Student: The target is a bacterial decarboxylase with this sequence: MADYPLRAEAIKSELKRAGIRFVVALPDRVTSHHLLKGLLADPDYHVVQVCKEDEGVSICSGLYAAGHKSVFMMQYTGFLDSINAIRGVGVEGRFPVCMIVGLLGKEADVAPTKSNKFGVKIIEPILDVMGIEHLLIERDADTEQIAPAIEKTFKNSFPTAILIGREPR

The starting design is a 68-residue minibinder: GKKEELKKELLKVYKEIESGVKDPQLKGTLAYAFLGALIALNFLNDEEAKKAIKTFEKRIKEFVKRIE

Predicted starting complex, target first:
């Protein structure tokens, strides 16, 4: 675990540094085994588990409207399923939806756009067309970008996407 | 208790805003935003909850104006 490239604790520490107490989540094979499990076990976090991705976008917006910052954790298929909600609520509506998106099936140390998985290959281009800033987290050294990206989401009142390129452990 | 009265106040605010919306998809968005705010109230003391209701009203009205 100490030598594994991306630790779940490194990501969780950045959420704490950014002041995140609410995590809206769907089950996700990239983040669920370690990161989500760690958040569920930690009384400092309130995990809101949802059944559908577009529901999660709107729930995050309601939490924000009531004065709470949250992140929305999902798999890339959930991002694809929620594009219209992200467009309406986040892009046009200017609600600060901060997404954590697991890139299930992405090959280790391969850029998402060069992946053999079609669903992974298209994520960054779609985000680019939507005007949504994004960053790739693949190793512990990348994680220091997470808290600033979250802070920017809420400062600018505009979506961001934090792409998780391998399973955090 | 006091929290139940604050939740009723939030519901009233949500219903007043929602009643002025024509688009069914926006009505659905507002329903789930109301649910998110309702969840937030469970973790707030009375003074924080009162502030949260006012913030919800302001931000949701601004959102509706922006997209409708």
């Amino acid at each position: 675990m100490a030598d594994y490239p991306l630790r779940a604790e490194a990501i969780k520490s950045e959420l704490k540094r950014a002041g995140i107490r609410f995590v809206v989540a769907l089950p996700d094979r990239v983040t669920s085994h370690h990161l989500l499990k760690g958040l569920l076990a930690d009384p400092d976090y309130h995990v809101v588990q949802v059944c559908k991705e577009d529901e999660g976008v709107s729930i995050c917006s309601g939490l924000y409207a009531a004065g709470h910052k949250s992140v929305f954790m999902m798999q890339y298929t959930g991002f694809l399923d929620s594009i219209n909600a992200i467009r309406g609520v986040g892009v046009e509506g200017r609600f600060p939806v901060c997404m954590i998106v697991g890139l299930l099936g992405k090959e280790a140390d391969v850029a998402p756009t060069k992946s053999n998985k079609f669903g992974v290959k298209i994520i960054e281009p779609i985000l680019d067309v939507m005007g949504i800033e994004h960053l790739l987290i693949e190793r512990d050294a990348d994680t220091e970008q997470i808290a600033p990206a979250i802070e920017k989401t809420f400062k600018n009142s505009f979506p961001t996407a934090i792409l998780i390129g391998r399973e955090p452990r | 208790g006091k929290k139940e009265e604050l939740k009723k106040e939030l519901l009233k605010v949500y219903k007043e805003i929602e009643s002025g919306v024509k688009d069914p998809q926006l009505k659905g968005t507002l329903a789930y935003a109301f649910l998110g705010a309702l969840i937030a109230l469970n973790f707030l003391n009375d003074e924080e909850a009162k502030k949260a209701i006012k913030t919800f009203e302001k931000r949701i009205k601004e959102f509706v104006k922006r997209i409708e």

Where do they meet?

Tutor: The binder's second and third helices lie against a mostly helical target surface, around Asp54 to Ala66 and Arg87 to Gly93. Strands add Phe22, His46 and Val48, and loops add Lys52, His68 and Phe95. The structures are models, so every effect on binding described here is a prediction.

Student: What do Y32W and A33R do in the second helix?

Tutor: They are predicted to be harmful. Trp32 touches the target's Glu55 and Ser58, as tyrosine does. Arg33 reaches target Ser61 and Phe95, beyond alanine's range, but the third helix loses contacts with target Val89, Gly93 and Glu92.

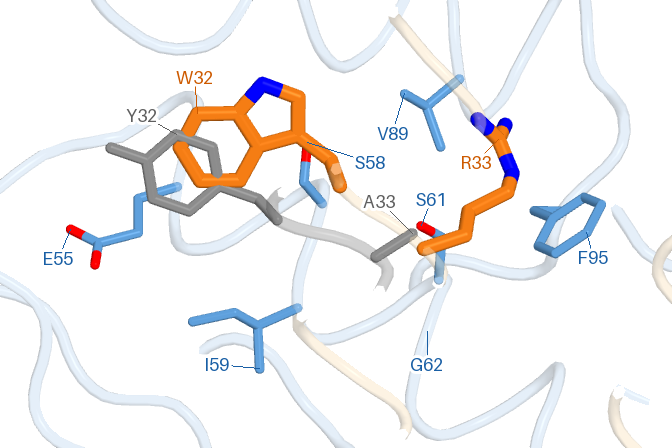
Y32W and A33R near target Glu55, Ser58, Ser61 and Phe95, with old side chains gray, new ones orange and target residues blue. In every panel, a dashed line is a polar contact in that particular model; a bond that most other predictions lack is treated as absent in the text.

Student: And A52F with R59I, in the third helix?

Tutor: That mutant comes out far behind in the prediction, with no reliable placement on the target. Phenylalanine may not fit where Ala52 meets target Ala66, and isoleucine cannot make Arg59's hydrogen bond to the target's Tyr64 backbone.

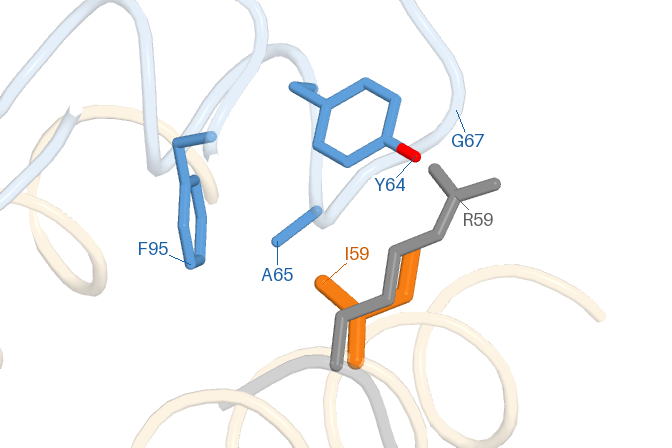
R59I beside target Tyr64, Ala65 and Phe95.

Student: How about A37V and F56N?

Tutor: These are predicted to be very harmful, leaving the binding arrangement uncertain. Valine may crowd the target's Gly62 and Ala66, which Ala37 only grazes, while asparagine removes the Phe56 ring resting against target Ala65.

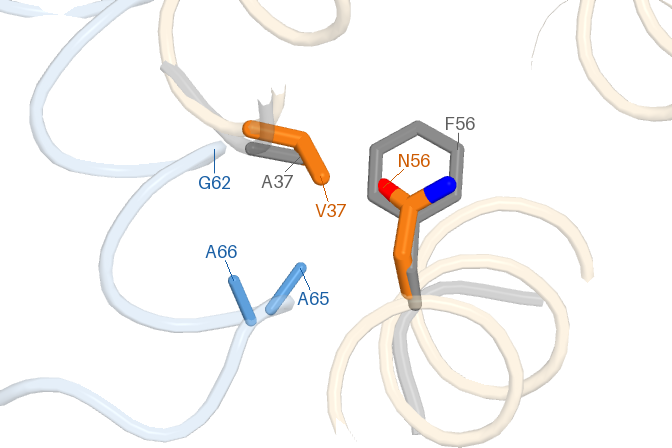
A37V and F56N near target Gly62, Ala65 and Ala66.

Student: What happens with A40L and F63Y?

Tutor: The pair comes out behind in the prediction. Leu40 packs against target Phe22, Leu63, Ala66 and His68, much more than alanine does, but the binder's Leu44 loses His68. Tyr63 keeps phenylalanine's contacts with target Gly93 and Phe95 but loses Val89.

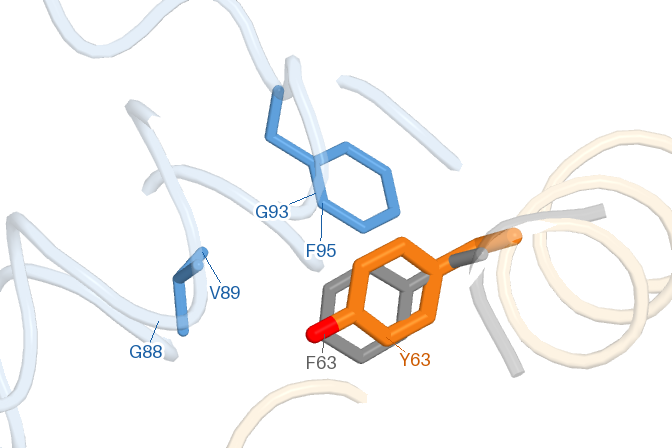
F63Y among target Val89, Gly93 and Phe95.

Student: Suppose F63Y comes with F43Y instead?

Tutor: That is predicted to be harmless. Tyr43 keeps phenylalanine's packing against target Phe22 and His46, and Tyr63 again loses target Val89. This suggests Leu40 is the previous mutant's larger problem.

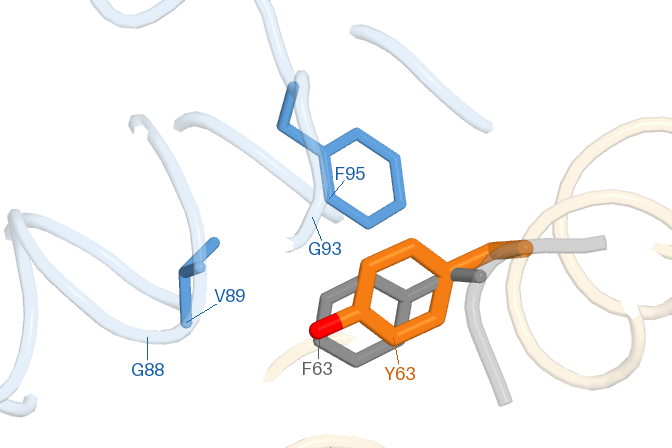
F63Y near target Gly88, Val89, Gly93 and Phe95.

Student: What about L44N, in the loop, with R59W?

Tutor: The prediction puts it level with the start. Asn44 replaces leucine's packing against target His68 with a hydrogen bond. Trp59 still covers target Tyr64 and Ala65 without arginine's hydrogen bond, so that bond looks dispensable.

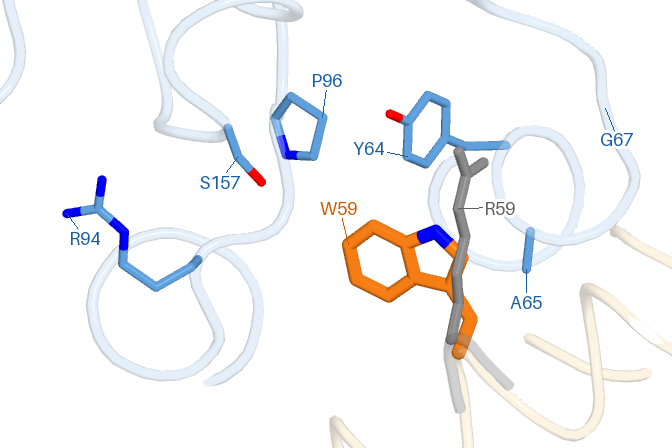
R59W beside target Tyr64 and Ala65.

Student: How do A33M and T55S fare?

Tutor: They come out ahead in the prediction and carry forward in the best design so far. Where alanine scarcely reaches the target, Met33 packs against its Ser58, Ser61, Val89 and Phe95, a partly greasy pocket that plausibly suits a flexible, nonpolar chain. Ser55 hydrogen-bonds to the backbone of target Ala65, which threonine only brushes. Either could supply the gain.

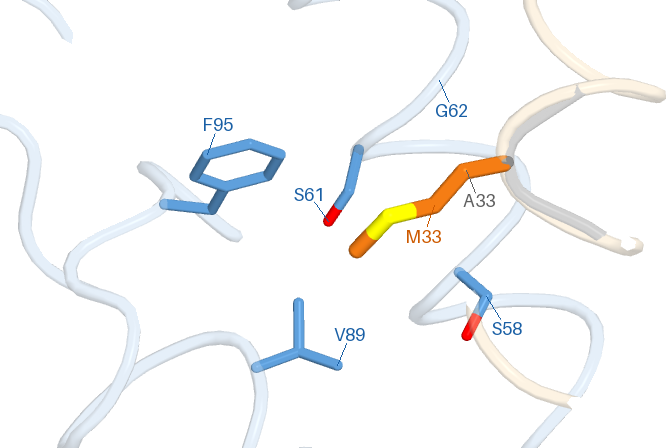
A33M among target Ser58, Ser61, Val89 and Phe95.

Student: On that design, what do Q25N and M33Y do?

Tutor: Their predicted effect is harmful. Binder position 25 has no lasting target contact either way. Tyr33 touches the same residues as methionine, while binder Arg66 loses target Arg94. The contacts explain little; perhaps a rigid ring fits less comfortably.

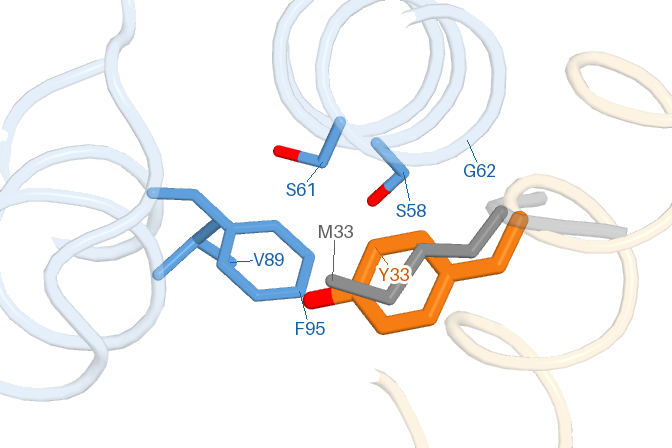
M33Y among target Ser58, Ser61, Val89 and Phe95.

Student: And R59H with I67M?

Tutor: Together they are predicted to be helpful, and both join the best design so far. His59 gives up arginine's hydrogen bond, keeps target Tyr64 and Ala65, and adds Phe95, whose ring may suit another ring. Met67 meets target Gly88 instead of isoleucine's Glu92 and Gly93. Their contributions cannot be separated.

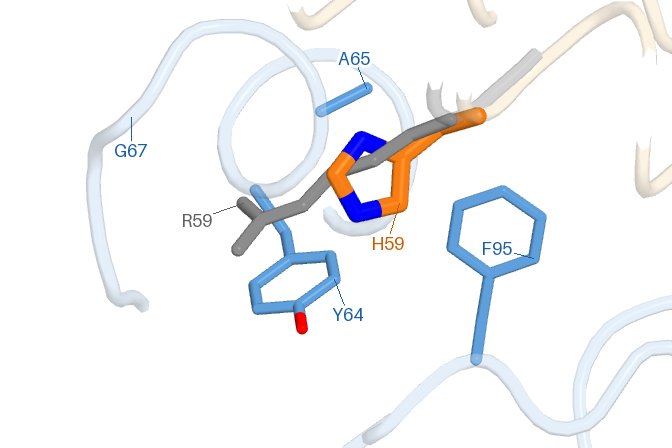
R59H beside target Tyr64, Ala65 and Phe95.

Student: What of G36A and A52V?

Tutor: In the prediction, this mutant falls far behind. Ala36 presses against target Ile59, Gly62 and Leu63, which glycine just skims, and Val52 keeps alanine's contact with target Ala66. Binder Met33 loses target Ser61 and binder Ile39 loses target Val48, as though added bulk shifts the helix.

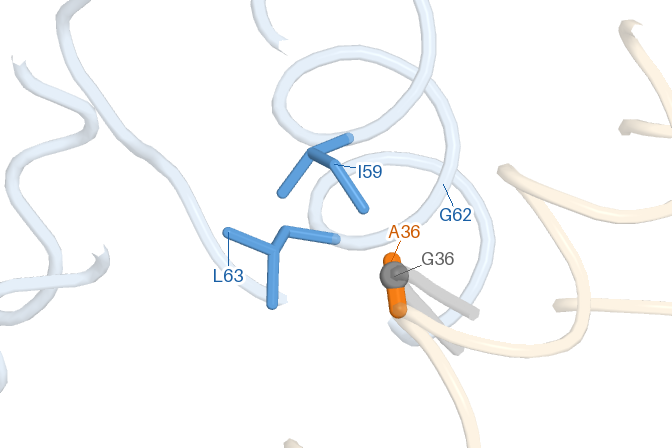
G36A facing target Ile59, Gly62 and Leu63.

Student: And G36A paired with I60M?

Tutor: It comes out behind in the prediction, by less. Met60 packs against target Phe95 more than isoleucine does, but the same Ser61 and Val48 contacts disappear. That repetition points to the binder's Ala36, and the earlier, larger drop hints that Val52 adds a cost.

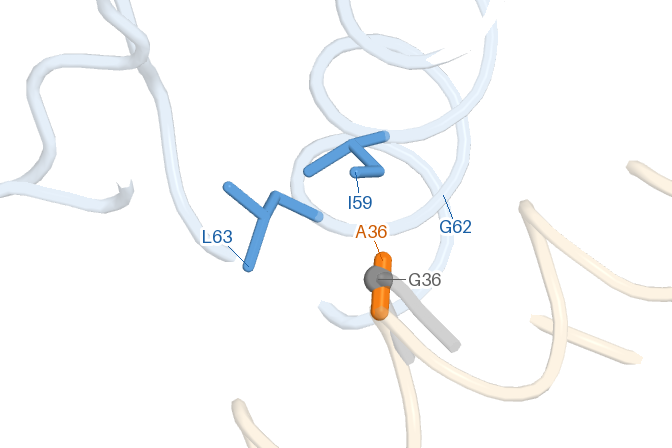
G36A against target Ile59, Gly62 and Leu63.

Student: What do F43V and M67P change?

Tutor: They are predicted to be harmless. Val43 still reaches target Phe22 and His46, so a ring seems unnecessary there. Pro67 loses methionine's contact with target Gly88, and binder Arg66 loses its hydrogen bond to target Gly93, suggesting this end of the helix contributes little.

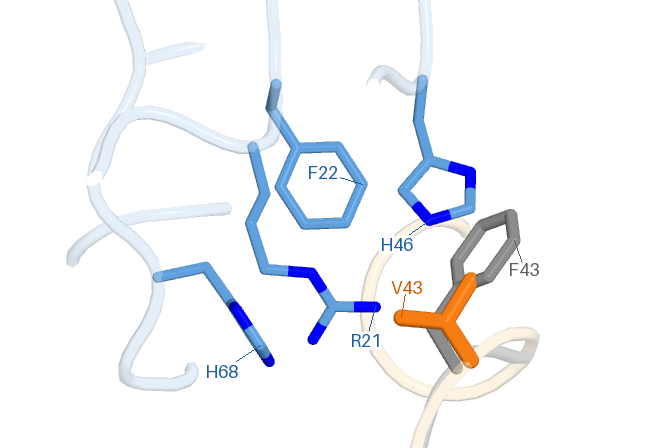
F43V near target Phe22 and His46.

Student: How about T29V and Y32G?

Tutor: The mutant comes out even in the prediction. Val29, like threonine, only brushes target Ser58 and Val89. Gly32 gives up tyrosine's hydrogen bond to target Glu55 and its packing against Glu55 and Ile59, apparently at little cost.

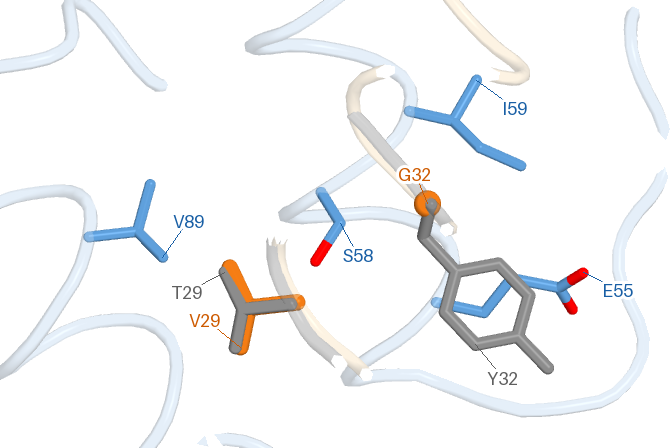
Y32G and T29V near target Glu55, Ser58, Ile59 and Val89.

Student: And Y32G with G28K?

Tutor: This combination is predicted to be helpful and becomes the best design so far. Where Gly28 has no steady contact, Lys28 forms a salt bridge with target Asp54, despite the like charge of target Lys52 nearby. Gly32 again sheds tyrosine's contacts. Since Y32G brings no gain alongside T29V, lysine is the likelier contributor.

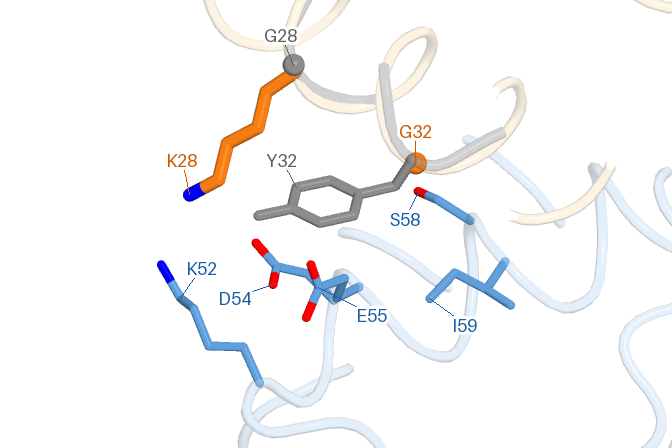
Y32G and G28K near target Lys52, Asp54 and Glu55.

Student: What follows from Q25I and L35G?

Tutor: The prediction finds them harmless. Gln25 grazes target Asp54 and Leu35 grazes target Ile59. Neither replacement keeps a steady contact, but there seems little to lose.

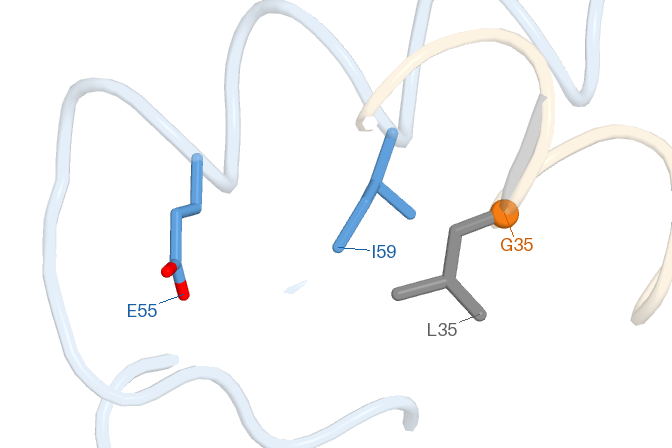
L35G near target Glu55 and Ile59.

Student: What about G32A and F63W?

Tutor: They are predicted to be harmful. Ala32 packs against target Ser58 more than glycine does. Trp63 keeps phenylalanine's contacts with target Val89, Gly93 and Phe95 and adds a hydrogen bond to the Gly88 backbone. These contacts do not explain the decline.

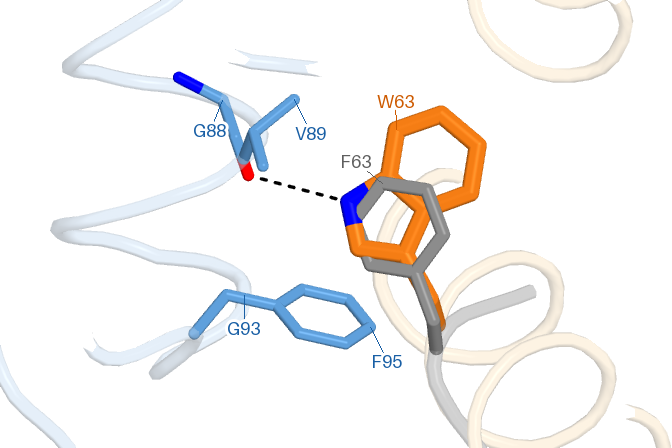
F63W among target Gly88, Val89, Gly93 and Phe95.

Student: And A37R with F43L?

Tutor: That mutant comes out far behind in the prediction, without a dependable position on the target. Since binder position 43 tolerates tyrosine and valine, suspicion falls on Arg37, long and charged where alanine sits near target Gly62, Leu63 and Ala66.

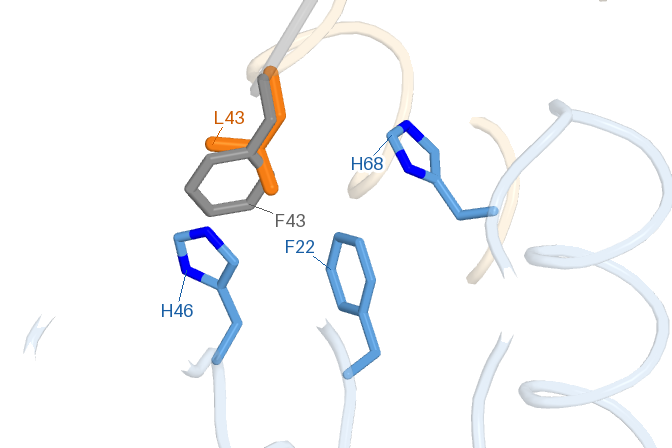
F43L near target Phe22, His46 and His68.

Student: Which design is best overall, and what does this target want?

Tutor: The one carrying G28K, Y32G, A33M, T55S, R59H and I67M comes out far ahead of the start in the prediction, with a confidently modelled interface: GKKEELKKELLKVYKEIESGVKDPQLKKTLAGMFLGALIALNFLNDEEAKKAIKSFEKHIKEFVKRME

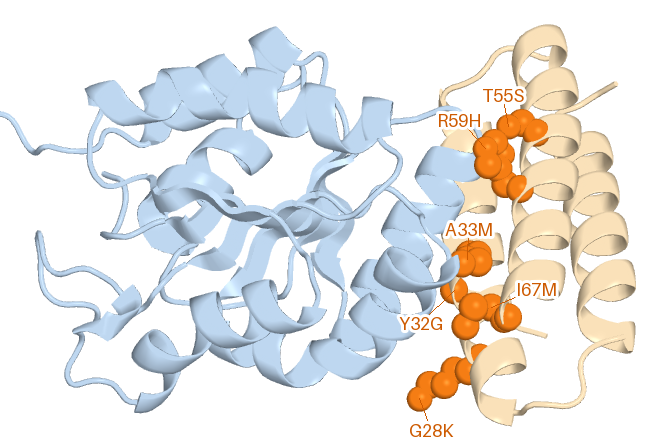
The final complex, with the target pale blue, the binder pale orange and side chains that differ from the start as orange spheres.

Tutor: The predictions favor a positive charge at binder position 28 for target Asp54, and flexible, nonpolar Met33 between target Ser61, Val89 and Phe95. Binder Ile39 covers target Val48 and Leu63. Around target Ala65, the favored design places Ser55 and Phe56 for hydrogen bonds to the backbone and His59 for packing, while Phe63 covers target Val89, Gly93 and Phe95. Binder positions 25, 35, 43, 44 and 67 appear more forgiving.

Avoid extra bulk at binder positions 36, 37, 40 and 52, facing the target's Gly62 to Ala66 stretch, and arginine or tyrosine at 33. Because every mutant pairs two mutations, these preferences remain inferences.